The target is an OmpR/PhoB-type domain-containing protein from Streptomyces.

Target sequence: MRFAVLGTVRAWRAGTELHTGPPQQQALLAVLLASAGLPMPLHEMVSLLWGGSAPPTAANVIRRHIGSVRRMIEPGLPRMAPGQWLLGDGGGYRIDVDARSLDLLHFRELYAQARGARDTGHPERAVDRYAEALQLLEF

Starting binder sequence: SEEEEAEKQRMIREIKAKISYYQRSIARLEARAKSGKGLSGAEMVMILVNIAILKGFLEAAQEFLRKVKAL

The two are predicted to dock like this:
């Protein structure tokens, strides 16, 4: 699985781009990807999508979108199974991504490496890492 | 050497162009978010996510510019 959140929300399985769903589903996926593996509480997802105007069904709407994203990511996933990517966590959800699967995290890793190389006296390596990171910023 | 200085100046121009682009894009998105009229909750979330990402890119590009100028 590969994900992109830089610009629009996109996902690929084995090089084939997937449909990420309707606008609310895409927005939820974007928030989870931007949270970079940290849990996003259900009440924060509700607040982000509806502010102070959430319907009584808001939590169920979110759960339905989570199920759709899980089945998009893992098509053979049994209906009530959580899978291995989009995990329940303490009254919320997180998406299990890393620098190999998400462009934002790849960018952050390159930037951290550039700062580390500078701090350890390797300025040419720092420039190379910054230049590589900037290539990801084609927004 | 002259070739190294020319490459350095080309990098500086490219980074400055990216910084300018990110700054303009952030300003447009912030103006849209502030107006709020006609935006669904999903559209607002996407605007806010994009603003956050662009601000991170801007900070990184500004740091890179300082480092390249110091070479």
């Amino acid at each position: 699985m590969r994900f992109a959140v830089l610009g629009t929300v996109r996902a690929w399985r084995a090089g084939t781009e997937l449909h990420t769903g309707p606008p609310q589903q895409q927005a939820l996926l974007a928030v989870l990807l931007a949270s970079a593996g940290l849990p996003m509480p259900l009440h924060e997802m509700v607040s982000l999508l509806w502010g102070g105007s959430a319907p009584p069904t808001a939590a169920n709407v979110i759960r339905r979108h989570i199920g759709s994203v899980r089945r998009m990511i893992e098509p053979g996933l049994p209906r009530m199974a959580p899978g291995q990517w989009l995990l329940g966590d303490g009254g919320g959800y997180r998406i299990d991504v890393d620098a190999r699967s998400l462009d934002l995290l790849h960018f952050r890793e390159l930037y951290a490496q550039a700062r580390g190389a500078r701090d350890t006296g390797h300025p040419e390596r720092a420039v190379d890492r910054y230049a590589e990171a900037l290539q990801l910023l084609e927004f | 050497s002259e070739e190294e200085e020319a490459e350095k100046q080309r990098m500086i121009r490219e980074i400055k162009a990216k910084i300018s682009y990110y700054q303009r894009s952030i300003a447009r998105l912030e103006a849209r978010a502030k107006s709020g009229k006609g935006l669904s909750g999903a559209e607002m979330v996407m605007i806010l996510v994009n603003i956050a990402i662009l601000k991170g890119f801007l900070e990184a590009a500004q740091e890179f510019l300082r480092k390249v100028k110091a070479l």

None of these binders was made or assayed; all structures and binding effects are predictions.

The first mutant carried N50R, in the binder's second helix, where Asn50 only grazed the target's Val5 and Gly7. This variant was predicted to bind better and became the current lead. Arg50 formed a hydrogen bond to the backbone of target Leu6, and binder Val49 gained a contact with target Ala30. The longer side chain probably reached a backbone acceptor that asparagine could not.

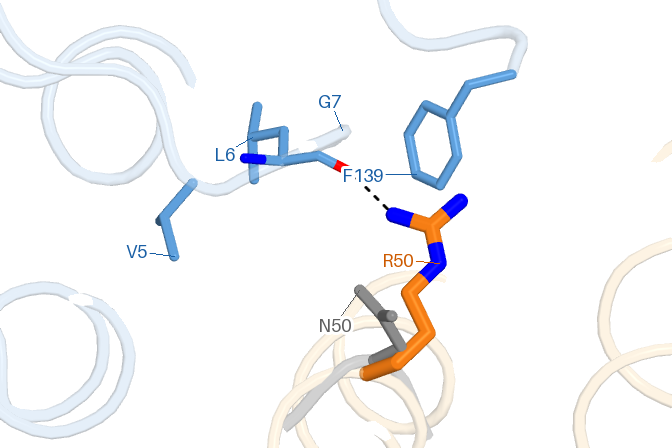
N50R beside target Val5, Leu6 and Gly7, with the old side chain in gray, the new one in orange and target residues in blue. Here and below, any dashes link polar atoms that lie close in one sampled model; the description keeps to bonds found in a majority of the models.

R50G removed the side chain that bonded to the target's Leu6 backbone. The predicted advantage lay heavily with the current lead. The mutant could not be placed reliably on the target. Glycine offers no side-chain donor and tends to destabilize helices, and either effect may have contributed.

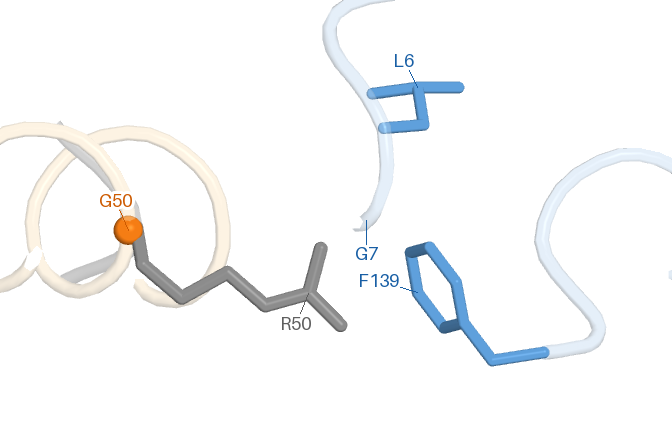
R50G, with target Leu6, Gly7 and Phe139.

In the binder's first helix, M11F replaced a methionine that rested against target Val127. Essentially no change in binding was predicted, and Met11 was retained. Phe11 lay against target Tyr130, Ala131 and Leu134 instead, apparently trading one hydrophobic contact for others of similar worth.

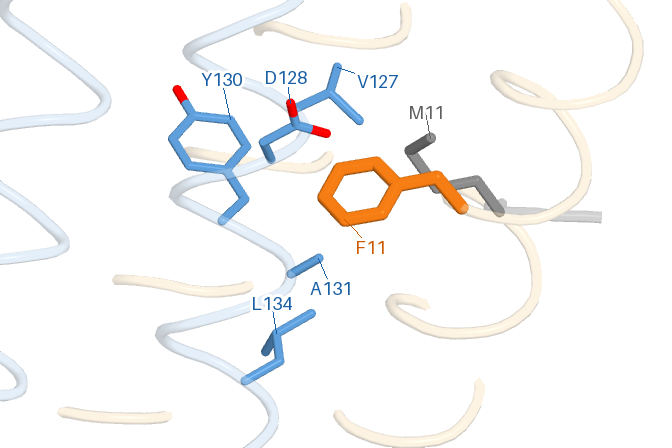
M11F, with target Val127, Tyr130, Ala131 and Leu134.

R50H put histidine in place of the arginine bonded to the target's Leu6 backbone. Binding after this change was predicted to be reduced, so Arg50 stayed. His50 bonded to the backbone of target Gly7 and touched Phe139, while the binder shifted. Its Ile15, Phe57 and Ala60 gained interactions with target Tyr130, Leu104 and Tyr111, respectively, but its Phe64 lost target Leu134. The shorter donor may have reached the backbone only at the cost of a poorer overall fit.

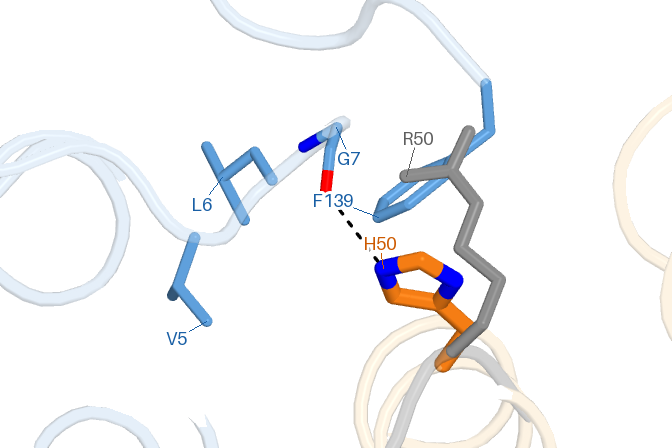
R50H, with target Val5, Leu6, Gly7 and Phe139.

G41A added a methyl group to a second-helix glycine that made only glancing contact with target Leu48 and Leu49. The variant was predicted to bind far worse and was set aside. No dependable model of the complex emerged. The site may leave no room for a side chain, or may need a backbone geometry that glycine adopts most easily.

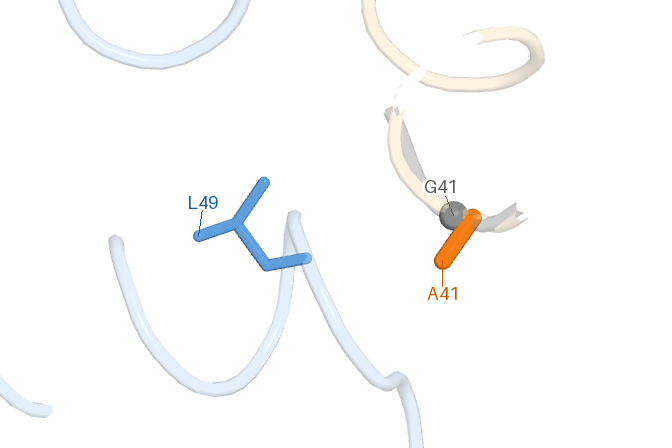
G41A, with target Leu49.

K18S shortened a first-helix lysine that lay against target Leu134. In predicted binding, the comparison favored the current lead. The mutant's position on the target was uncertain, but serine plausibly lacked the reach to replace lysine's contact.

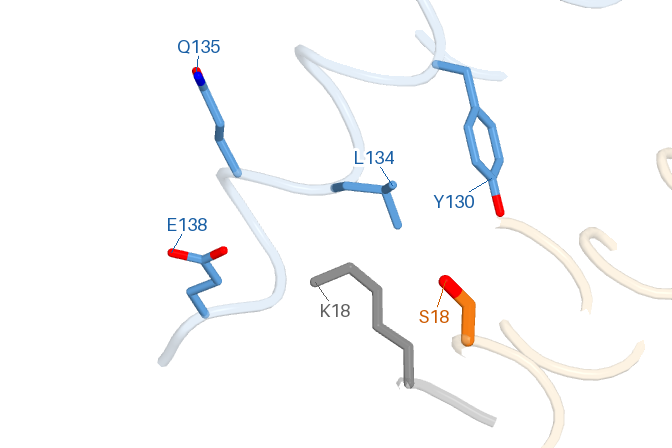
K18S, with target Tyr130, Leu134, Gln135 and Glu138.

K18L exchanged the same lysine, next to target Leu134, for leucine. A large decrease in binding was predicted, and Lys18 was kept. Again, no binding arrangement could be trusted. Since neither a small polar nor a hydrophobic residue served, lysine's flexible length and its positive charge, near target Glu138, may both have mattered.

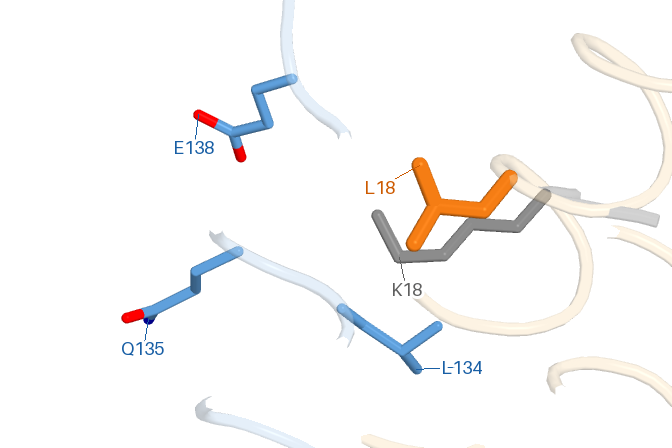
K18L, with target Leu134, Gln135 and Glu138.

F57A removed a second-helix aromatic ring that contacted target Leu6, Phe107 and Leu137. Modelled binding improved after the change, and the mutant became the current lead. Ala57 kept only the Leu137 contact. Binder Ala61 and Glu63 settled against target Leu134 and Tyr130, respectively, although binder Tyr21 lost target Phe139. The rigid ring may have propped the neighboring helical turns away from the target.

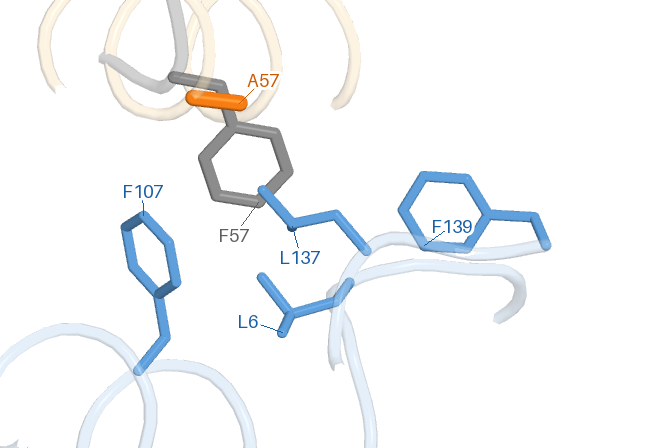
F57A, with target Leu6, Phe107, Leu137 and Phe139.

Farther along that helix, F64V replaced a phenylalanine seated among target Val127, Tyr130, Ala131 and Leu134. The resulting interface was predicted to bind far worse, and the change was dropped. Val64 reached only Tyr130 and Leu134, and binder Lys18 also lost its contact with target Leu134. Valine was probably too small to fill this hydrophobic site.

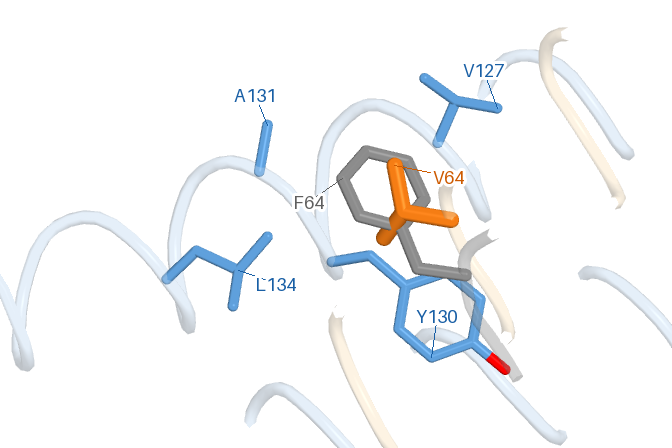
F64V, with target Val127, Tyr130, Ala131 and Leu134.

A61Y enlarged a second-helix alanine that touched target Leu134. In predicted binding it roughly tied with the current lead, which was retained. Tyr61 contacted both Leu134 and Leu137 of the target, but binder Lys18 and Tyr22 lost their respective contacts with those residues. The ring seemed to take over surface that the first helix had already covered.

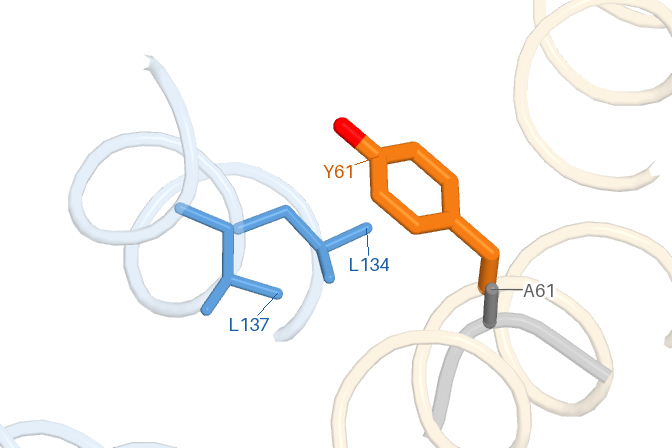
A61Y, with target Leu134 and Leu137.

A57M lengthened the binder alanine that rested on target Leu137. The computed change in binding was negligible, so Ala57 stayed. Met57 added a contact with target Leu6, amid gains and losses elsewhere. Binder Lys18, for example, exchanged a salt bridge with target Glu138 for a hydrogen bond to the Leu137 backbone. Flexible methionine was perhaps accommodated more easily than phenylalanine, without offering a net gain over alanine.

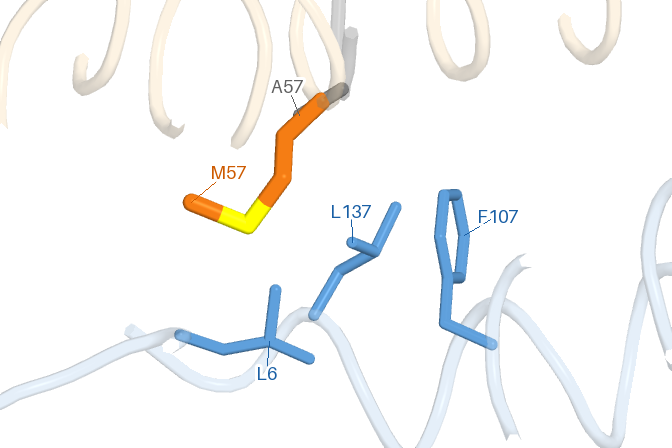
A57M, with target Leu6, Phe107 and Leu137.

F64H substituted a smaller, more polar ring for the binder phenylalanine that contacted target Val127, Tyr130, Ala131 and Leu134. Predicted binding was reduced, and Phe64 was kept. The binder adopted a different placement, with His64 against target Pro123 and Glu124. Together with the valine result, this suggested that the original site needed both bulk and hydrophobicity.

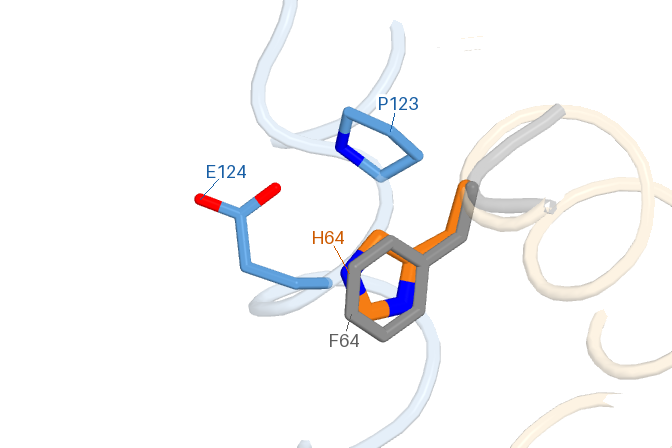
F64H, with the old binder laid onto the new placement beside target Pro123 and Glu124.

G41Y introduced a large ring at the binder glycine that skimmed target Leu48 and Leu49. This variant was predicted to bind much more weakly and was not carried forward. It yielded no reliable complex from which to read contacts. Alanine had fared similarly, consistent with a tight space or a backbone preference for glycine.

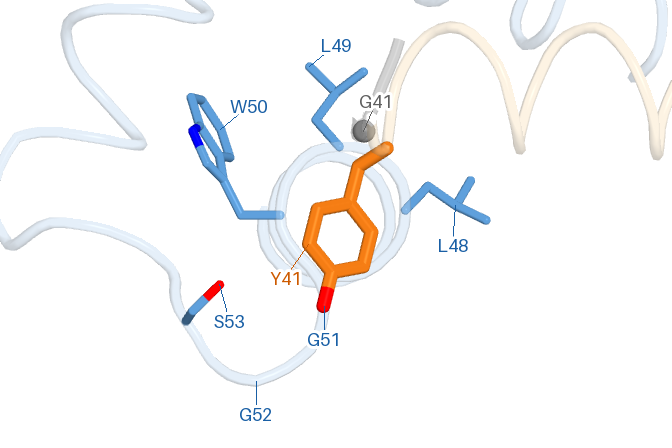
G41Y, with the target segment from Leu48 to Ser53.

K67V replaced a second-helix lysine that contacted target Arg118 and Tyr130, holding its positive charge close to the arginine's. The predicted advantage went to the mutant by a wide margin, making it the current lead. Val67 kept both contacts and added target Pro123, while binder Glu63 came to lie against target Arg115. Binder Lys18, Tyr22 and Arg50 lost their packing against target Leu134, Leu137 and Phe139, respectively. Relief of charge repulsion, together with the new nonpolar contact, probably outweighed those losses.

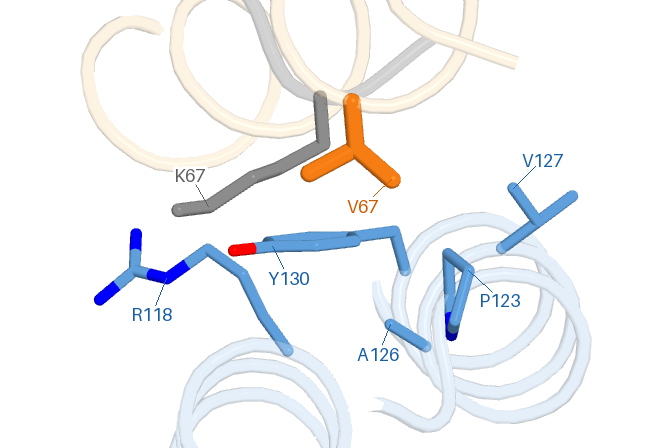
K67V, with target Arg118, Pro123 and Tyr130.

L71M altered the binder's C-terminal residue, which lay beyond the helix and touched target Pro123. No appreciable change in binding was predicted, and Leu71 remained. Met71 reached target Glu124 as well as Pro123, but extra contact at a presumably mobile chain end may have been worth little.

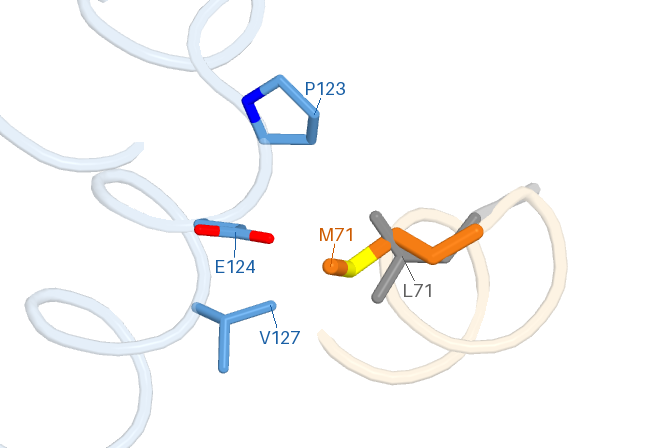
L71M, with target Pro123, Glu124 and Val127.

E63D shortened a second-helix glutamate that formed hydrogen bonds with target Tyr111 and Tyr130 and salt bridges with target Arg115 and Arg118. Modelled binding was about the same afterward, so Glu63 was retained. Asp63 kept the Tyr111 hydrogen bond, the Arg118 salt bridge and contact with both tyrosines, but lost Arg115 and the hydrogen bond to Tyr130. Binder Ala60 gained a contact with target Phe107. Preserving the negative charge may have mattered more than preserving each bond.

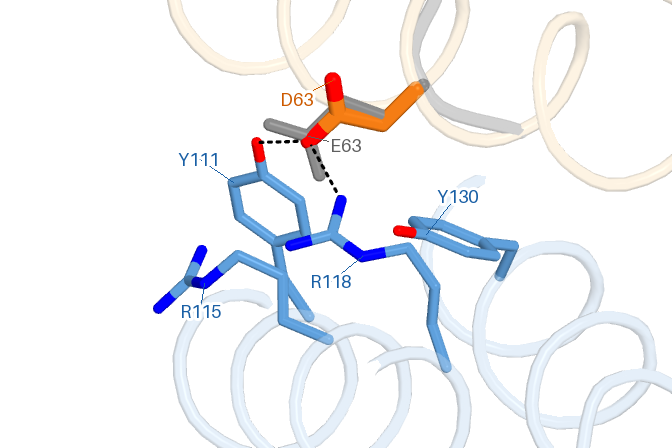
E63D, with target Tyr111, Arg115, Arg118 and Tyr130.

The best design overall combined N50R, F57A and K67V. It was predicted to bind far better than the starting binder, and its interface was modelled with confidence.

Final binder sequence: SEEEEAEKQRMIREIKAKISYYQRSIARLEARAKSGKGLSGAEMVMILVRIAILKGALEAAQEFLRVVKAL

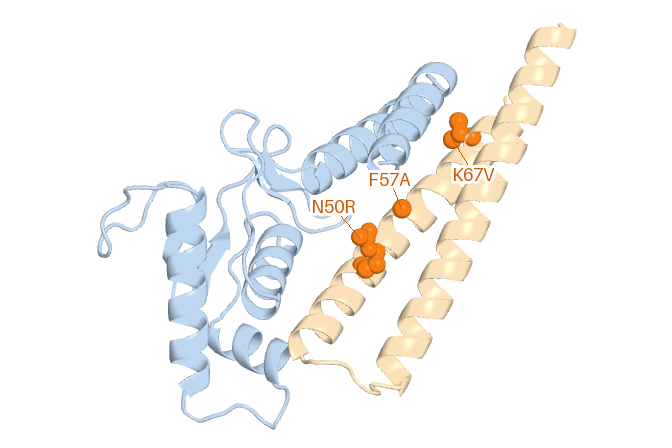
The whole final complex, with the target in pale blue, the binder in pale orange and the side chains changed by N50R, F57A and K67V as orange spheres.

Taken together, the predictions favored a binder whose second helix carried most of the interface. Its Ala42, Val45, Met46, Val49 and Ile53, which were not varied, presented a nonpolar face to target residues including Leu6, Pro23, Ala27, Ala34 and Leu48. Among the binder positions that were varied, 50 was best served by arginine, a long donor able to reach the target's Leu6 backbone. Position 64 called for a large hydrophobic ring among target Val127, Tyr130, Ala131 and Leu134, whereas 57 suited small alanine or flexible methionine. Near target Arg118, the predictions favored uncharged valine at binder position 67 and accepted either acidic residue at 63. They also favored keeping binder Gly41 and Lys18, the latter paired with target Glu138 in the final model.

The binder features to avoid, on these predictions, were a side chain at 41, shorter residues at 18 or 50, a rigid ring at 57, a smaller or polar residue at 64, and a positive charge at 67. Extra contacts from positions 11, 61 and 71 brought no predicted gain.